# Reading a nanobody interface, one round at a time

The starting design is a 124-residue nanobody that sits against a mostly helical face of a carrier domain-containing protein from Nocardioidaceae. Every structure and binding outcome here is a computed estimate, with nothing measured in the lab.

The target: MDPRRVRQVAELVELVTGTPAGDVRPEHRFVDDLRVDSLSMIEVLEGFERRLGVRVPDAVTRELVHVGDLVDFLAHQERRTPGA

The starting nanobody: QVQLVESGGGLVQAGDSLRLACAASGITSDFLAMGWFRQAPGKEREYIARIGGAGSFAYYADSVKGRYTISRDNAKNTAYLQMNSLKPEDTANYYCAAKDLGLLRGPPGEYDYWGQGTQVTVSS

Here is the predicted structure of the unmutated complex.
Amino acid sequence: MDPRRVRQVAELVELVTGTPAGDVRPEHRFVDDLRVDSLSMIEVLEGFERRLGVRVPDAVTRELVHVGDLVDFLAHQERRTPGA
Amino acid sequence: QVQLVESGGGLVQAGDSLRLACAASGITSDFLAMGWFRQAPGKEREYIARIGGAGSFAYYADSVKGRYTISRDNAKNTAYLQMNSLKPEDTANYYCAAKDLGLLRGPPGEYDYWGQGTQVTVSS
């Protein structure tokens, strides 16, 4: 798992929720552990798109339970569309 | 069109290991996730493990955590379940499932494709 991607997600979680980025781990669940509700999740992913140019479709968002699920999806998407 | 075929089941002794494989075939193999479920006789089907599309993050149910490892080989479109320290209570029919990235319909956490199952029997 790319530690840079984990850090990038963690920094966006901190911006939205105030949870320190250093306390965010891949096994943490967005809702149950990090208190990221549906609106906050949209904000995290919009921030991710603005900063890194990577879009997560809304339908995929509903399937992302853990921080690690998002990082895995981003790695998977990079293999599907390299250089996009 | 998409078919999942499980293999690697069988009869083993308590304490043994087994490796299950789930080979995906068909037009699409672009899965958001692949997972393993099991169903013992007279019991409800139990969700036991999931791995993401890149194979970099996995989830395990408490009943198997520390004993089972899920992995995948994306070049072969195959997921694996390594089962160690098997117990008689692990006896069940084991099912592979996959969530199609191109469909993403229905309730979150529902899987689109299911295999026929492979039997694991653990004797004492």

Positions run sequentially along each chain, with no antibody numbering scheme. The nanobody's CDR2 wraps around target D72, hydrogen bonding to it through the backbone of residues 53 to 57 and the side chain of S56. Binder F57 lies among target M1, P26, E27, H66, G68 and D69, while binder R50 forms a salt bridge with that same D69.

In CDR1, D30 pairs with target R80. CDR3 covers the target helix from A59 to E63, where binder K99 meets the acidic E63. This design is the first lead, and each round's substitutions are made on the current lead and judged against it.

## Round 1: F31Y/G52F/A54I/P108T

F31Y/G52F/A54I/P108T would impair predicted recognition of the target. True? True, it is predicted to suffer, so the starting design stays.

Binder residues 31 and 52 originally only graze the target. Now Y31 meets target V60, F73 and H76, and F52 reaches target E63, L64, D69 and D72. I54 trades side-chain contact with target D72 for R79, and T108 adds a hydrogen bond to target R62. Meanwhile, binder L32 loses its contacts and D30 its hydrogen bond to target H76. The added bulk may displace a fit that already works.

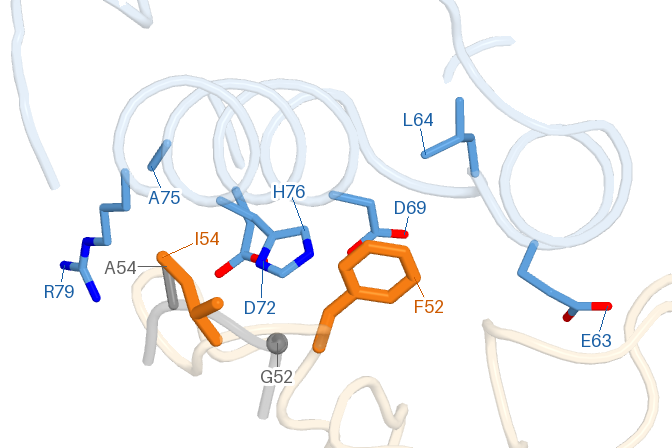
A54I and G52F near target E63, D69, D72 and H76, with old side chains in gray, new ones in orange and target residues in blue. Here and below, any dashes link polar atoms that lie close in one sampled model; some don't hold up in repeat predictions, and the text doesn't count them.

## Round 2: D30N/S56A/F57Y

Does D30N/S56A/F57Y make this a weaker binder in the model? Yes, a much weaker one, and it is set aside.

The variant has no reliable placement on the target. Chemically, N30 lacks the charge that pairs with target R80, and A56 lacks the hydroxyl that bonds to target D72. Either could matter, as could the hydroxyl added at 57.

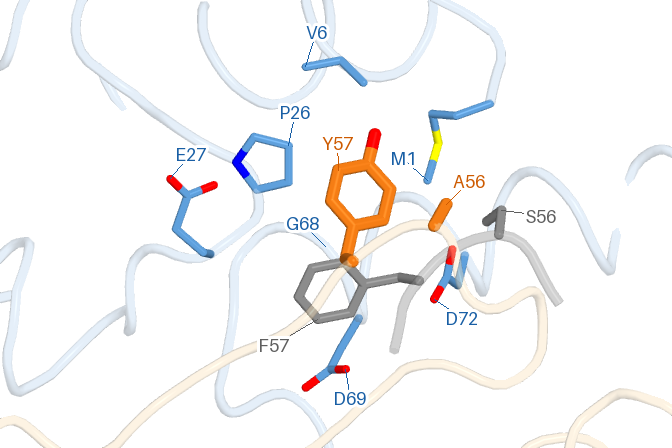
F57Y and S56A beside target M1, P26, D69 and D72.

## Round 3: L32Y/R50L/F57Y/P108L

Should we worry that L32Y/R50L/F57Y/P108L might wreck predicted binding? Yes, binding is predicted to worsen sharply.

Again, no trustworthy complex emerges. Leucine at 50 cannot keep the salt bridge to target D69, and tyrosine at 32 needs more room beside target E63 and F73. Both are plausible costs, though neither is tested alone.

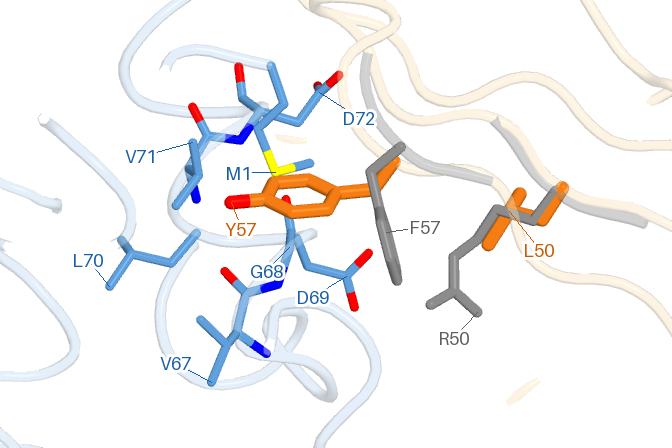
F57Y and R50L, overlaid on the earlier design's pose, near target G68, D69 and D72.

## Round 4: S56W

S56W would harm modelled recognition. True? True, and the predicted damage is large.

Tryptophan keeps the backbone bond to target D72 and reaches target M1, D2 and A75, but the serine's own hydrogen bond to D72 disappears. A large ring seems a poor exchange for a short polar group here.

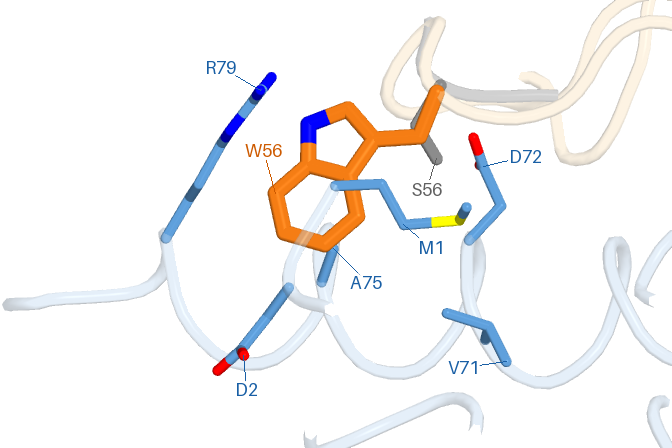
S56W among target M1, D2, D72 and A75.

## Round 5: D30Y/G53K/A54H/K99M

Is the nanobody expected to bind more weakly with D30Y/G53K/A54H/K99M? Yes, far more weakly.

The model cannot settle on an arrangement. The substitutions remove the charges that pair with target R80 and E63, and they put large side chains where binder G53 and A54 hug the target helix. Lost attraction and crowding could both contribute.

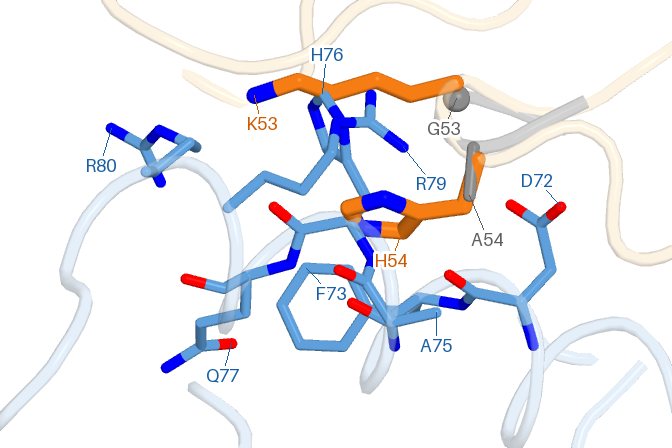
A54H and G53K, laid onto the earlier pose, beside target D72, A75 and H76.

## Round 6: F31H

Is there reason to fear for predicted binding with F31H? Yes, it drops steeply.

F31 only brushes target H76, whereas histidine contacts both H76 and F73, and binder Y47 gains a hydrogen bond to target H66. However, binder L32 lets go of target E63 and F73, and A54 loses side-chain contact with target D72. Phenylalanine may help position its neighbours, a job the smaller, more polar ring might do less well.

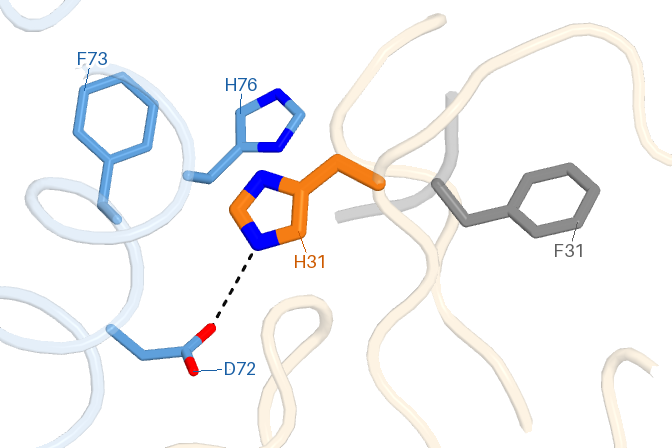
F31H next to target D72, F73 and H76.

## Round 7: A54N

A54N would set back computed recognition of the target. True? True, it is predicted to be badly impaired.

Alanine nestles against target D72, A75 and H76, while the asparagine variant finds no dependable pose. That this modest enlargement is enough suggests a tight space suited to a methyl group.

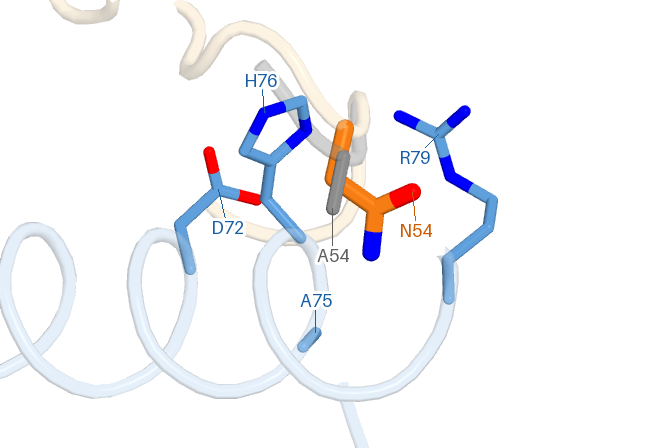
A54N beside target D72, A75, H76 and R79.

## Round 8: D30T/F31V/F57M/L101F

Would D30T/F31V/F57M/L101F leave a weaker predicted binder? Yes, by a wide margin, so the starting design remains the current lead.

There is no credible complex to inspect. The variant gives up the acid facing target R80 and the aromatic rings at 31 and 57, while enlarging the residue beside target F73 and R80. Their effects cannot be separated.

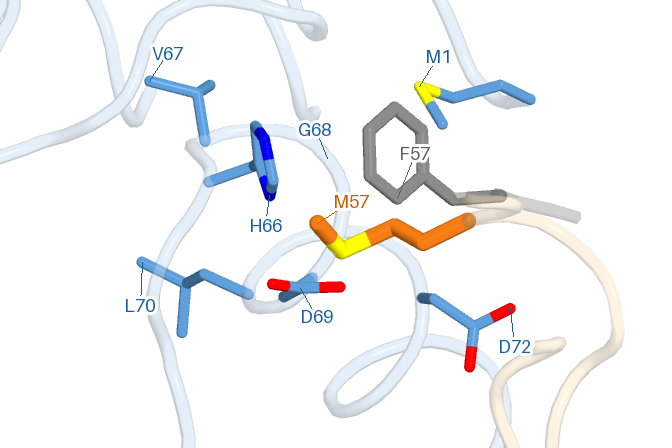
F57M, placed on the earlier pose, near target M1, H66, G68 and D69.

## Round 9: S56D

Should we be nervous about what S56D does to predicted binding? No, it should enhance it, and this variant becomes the current lead.

Aspartate gives up the serine's side-chain hydrogen bond to target D72 but preserves the backbone one. It also touches target M1 and A75 and forms a salt bridge with target R5. That new charge pair probably outweighs the cost of placing an acid near D72.

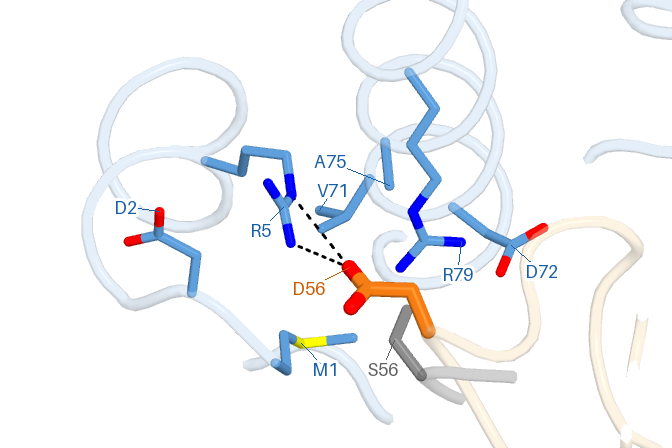
S56D among target M1, R5, D72 and A75.

## Round 10: L101V/L104K/P108L/G109S

L101V/L104K/P108L/G109S would erode predicted recognition. True? True, and severely.

In the current lead, L101 rests against target E63, L104 against target D58, A59 and R62, and P108 against target R62, while G109's backbone bonds to target E63. Afterwards, V101 and L108 merely skim the surface, and K104 and S109 make no lasting contact. CDR3 largely lets go, which likely explains the loss.

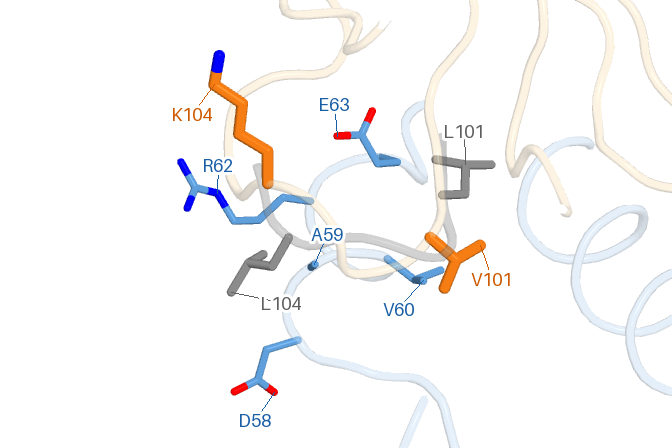
L101V and L104K by target A59, V60, R62 and E63.

## Round 11: L104I

Does L104I weaken the binder, as modelled? Yes, it is predicted to be weaker, and the lead keeps its leucine.

The side chain shifts from target D58, A59 and R62 to A59, V60 and E63. Isoleucine is just as greasy but branches closer to the backbone, which may fit less well in this version of the interface.

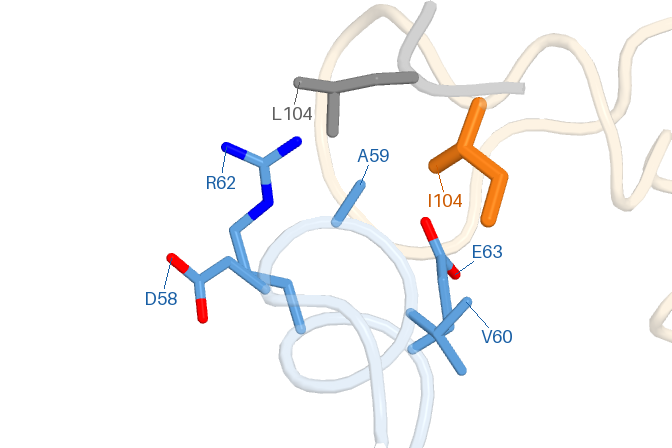
L104I along target D58, A59, V60, R62 and E63.

## Round 12: G53N/A54K/Y59F

Might G53N/A54K/Y59F spoil predicted binding? Yes, it is expected to worsen greatly.

No convincing pose is found. Binder 53 and 54 both grow where their backbone approaches target D72, echoing the crowding suspected in round 7. The hydroxyl lost from binder Y59, beside target H66, has an unknown share in the result.

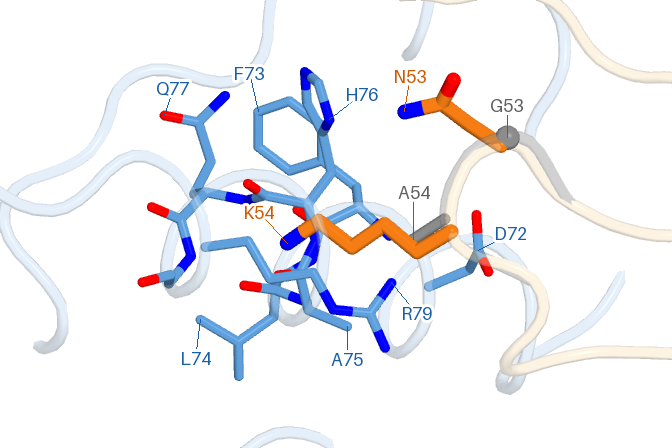
A54K and G53N, superimposed on the earlier pose, near target D72, A75, H76 and R79.

## Round 13: A33R/F57Y/L104I

A33R/F57Y/L104I would impair modelled recognition. True? Not true; recognition is predicted to improve, and all three substitutions join S56D in the current lead.

A33 has no consistent contact, but arginine reaches far enough to form a salt bridge with target D69 and a hydrogen bond to the backbone of target E63. Y57 keeps the phenylalanine's contacts and adds a hydrogen bond to target H66. I104 now touches the same residues as the lead's leucine.

An arginine suits this acidic patch, but the gain belongs to the trio. L104I hurts on its own in round 11, so it is either context-dependent or carried by its partners.

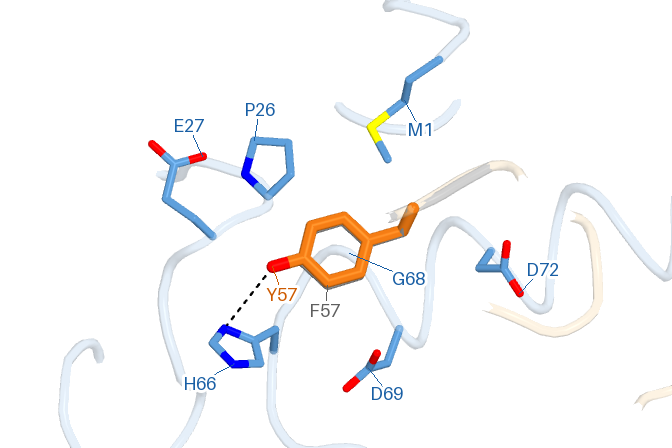
F57Y among target M1, P26, E27, H66 and D69.

## Round 14: D56K

Is a weaker binder predicted with D56K? Yes, a far weaker one, so D56 stays.

The variant cannot be placed with confidence. Lysine replaces the acid that pairs with target R5 with a longer, positive side chain. Repulsion and size are both reasonable suspects, even with the acidic target D72 nearby.

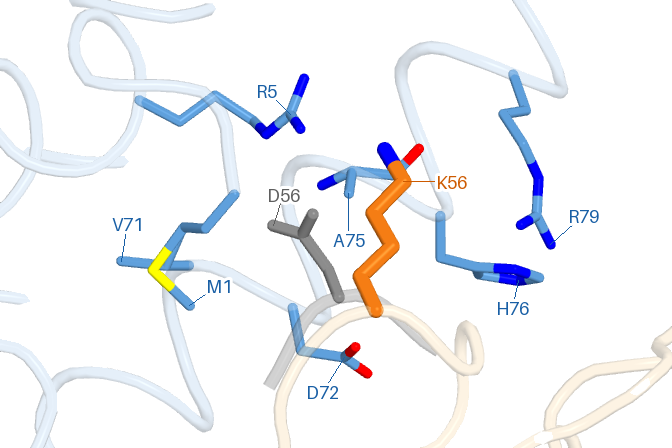
D56K, modelled onto the earlier pose, near target M1, R5 and D72.

## Round 15: D56S/Y57F/L101M/G106S

Should we worry about predicted binding with D56S/Y57F/L101M/G106S? No, it should strengthen, and this becomes the current lead.

Positions 56 and 57 return to their starting residues. S56 regains its hydrogen bond to target D72 at the expense of the bridge to target R5, and F57 loses the bonds to target H66 and D72. Flexible M101 extends from target E63 to V60 as well, while S106 keeps the glycine's backbone bond to target R62.

Elsewhere, binder R33 gains a salt bridge with target E63, D30 a backbone bond to target H76, and F31 contact with target D72, though I104 leaves target D58. The interface seems to resettle favourably, with no single substitution provably responsible.

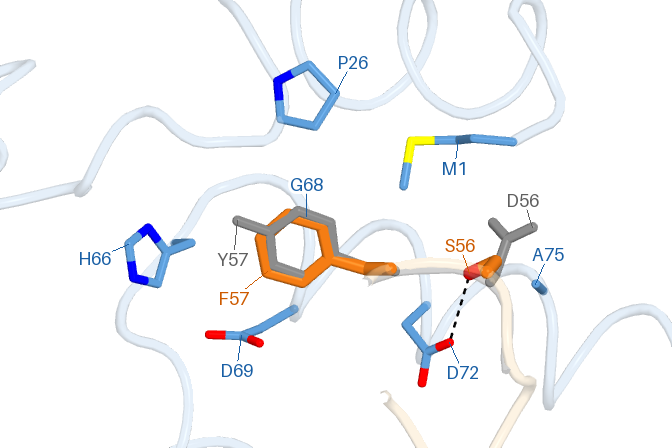
Y57F and D56S beside target M1, H66, D69 and D72.

## Round 16: D30S/K99L/M101L/I104L

D30S/K99L/M101L/I104L would diminish computed recognition. True? True, the predicted loss is large, and the lead is unchanged.

S30 only hydrogen bonds to target R80, and L99 only leans on target E63, so both salt bridges are gone. L101 loses target V60, and L104 swaps target R62 for V60. Removing K99 also relieves a like-charge encounter with target R62, but that apparently does not compensate.

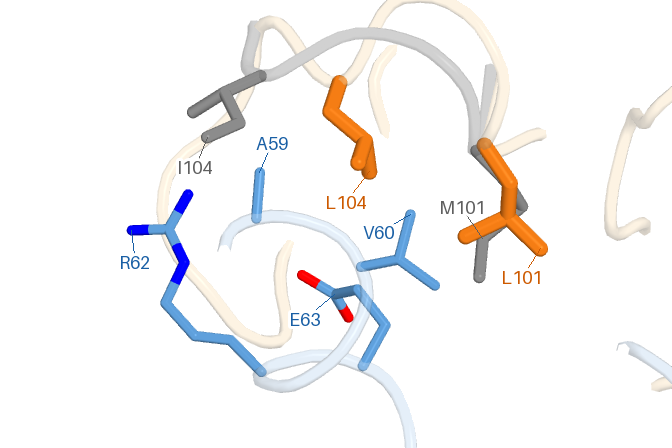
I104L and M101L against target A59, V60, R62 and E63.

## Round 17: F31N/S56R/F57M/Y59F

Would F31N/S56R/F57M/Y59F make for a weaker binder in the prediction? Yes, much weaker.

The lead's F31 spans target V60, D72, F73 and H76, of which asparagine retains only H76. R56 abandons the bonds to target D72 and touches just M1. M57 slides from target E27, H66 and D69 toward V71 and D72, while F59 picks up target G68 and D69. Those additions seem unable to replace the lost ring contacts and hydrogen bonds.

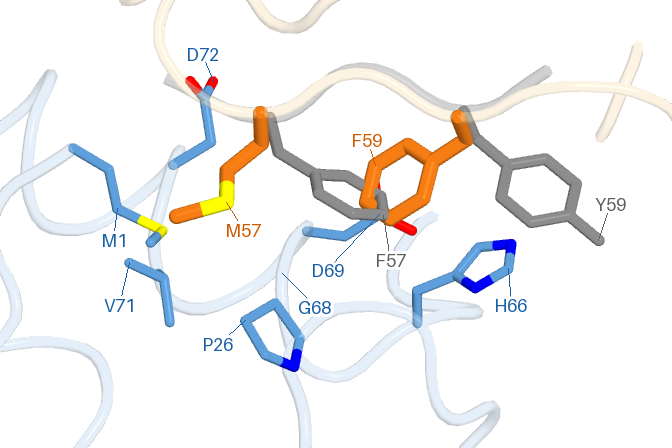
F57M and Y59F near target H66, G68, D69 and D72.

## Round 18: F31R/S56Y/I104L

Could F31R/S56Y/I104L undermine predicted binding? Yes, it falls a long way, and the variant is dropped.

R31 hardly reaches target H76, and neighbouring D30 loses its hold on target H76 and R80. Y56 lies against target M1 and A75 without bonding to D72, and L104 moves off target R62 toward V60 and E63. Loosening both CDR1 and CDR2 is the likely cost.

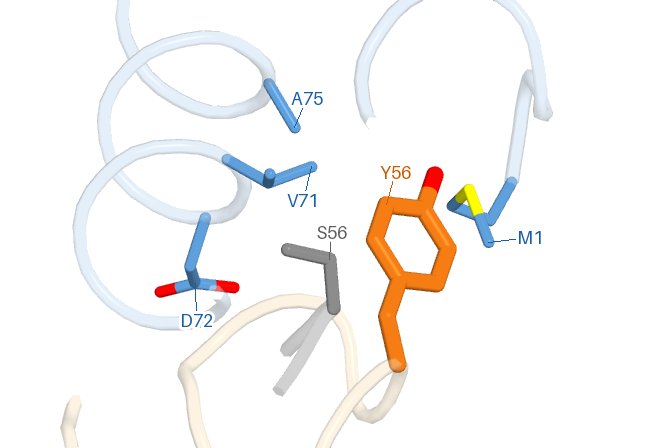
S56Y beside target M1, V71, D72 and A75.

## What this target wants

The best design is the one from round 15, which differs from the start by A33R/L101M/L104I/G106S. It has a confidently modelled interface and is predicted to bind far better than the starting nanobody.

Its sequence: QVQLVESGGGLVQAGDSLRLACAASGITSDFLRMGWFRQAPGKEREYIARIGGAGSFAYYADSVKGRYTISRDNAKNTAYLQMNSLKPEDTANYYCAAKDMGLIRSPPGEYDYWGQGTQVTVSS

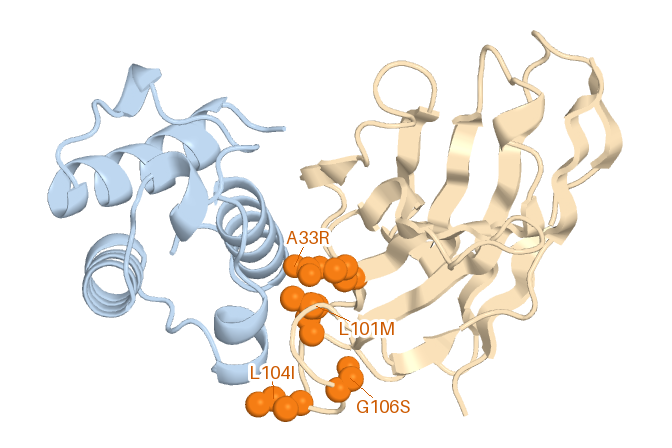
The final complex, with the target in pale blue, the binder in pale orange and side chains that differ from the start as orange spheres.

The predictions favour a compact CDR2 whose backbone can close around target D72. That means G53, A54 and G55, followed by a short polar residue at 56, either serine for target D72 or aspartate for target R5. An aromatic ring at 57 suits the surface around target M1, P26 and H66, and both phenylalanine and tyrosine appear in leads.

Around that core, they favour matched charges: binder D30 for target R80, R50 for target D69, K99 for target E63, and R33 for both of those acids. They also prefer phenylalanine at 31, against target F73 and H76, and nonpolar side chains at 101 and 104, along target A59 to E63. Binder P108 and G109 help hold CDR3 to that helix. Much of this rests on grouped substitutions, so individual contributions remain uncertain.

The clearest things to avoid, each predicted to be very costly alone, are asparagine at 54, tryptophan or lysine at 56, and histidine at 31. New contacts are a poor guide when they come at the expense of the close fit around target D72.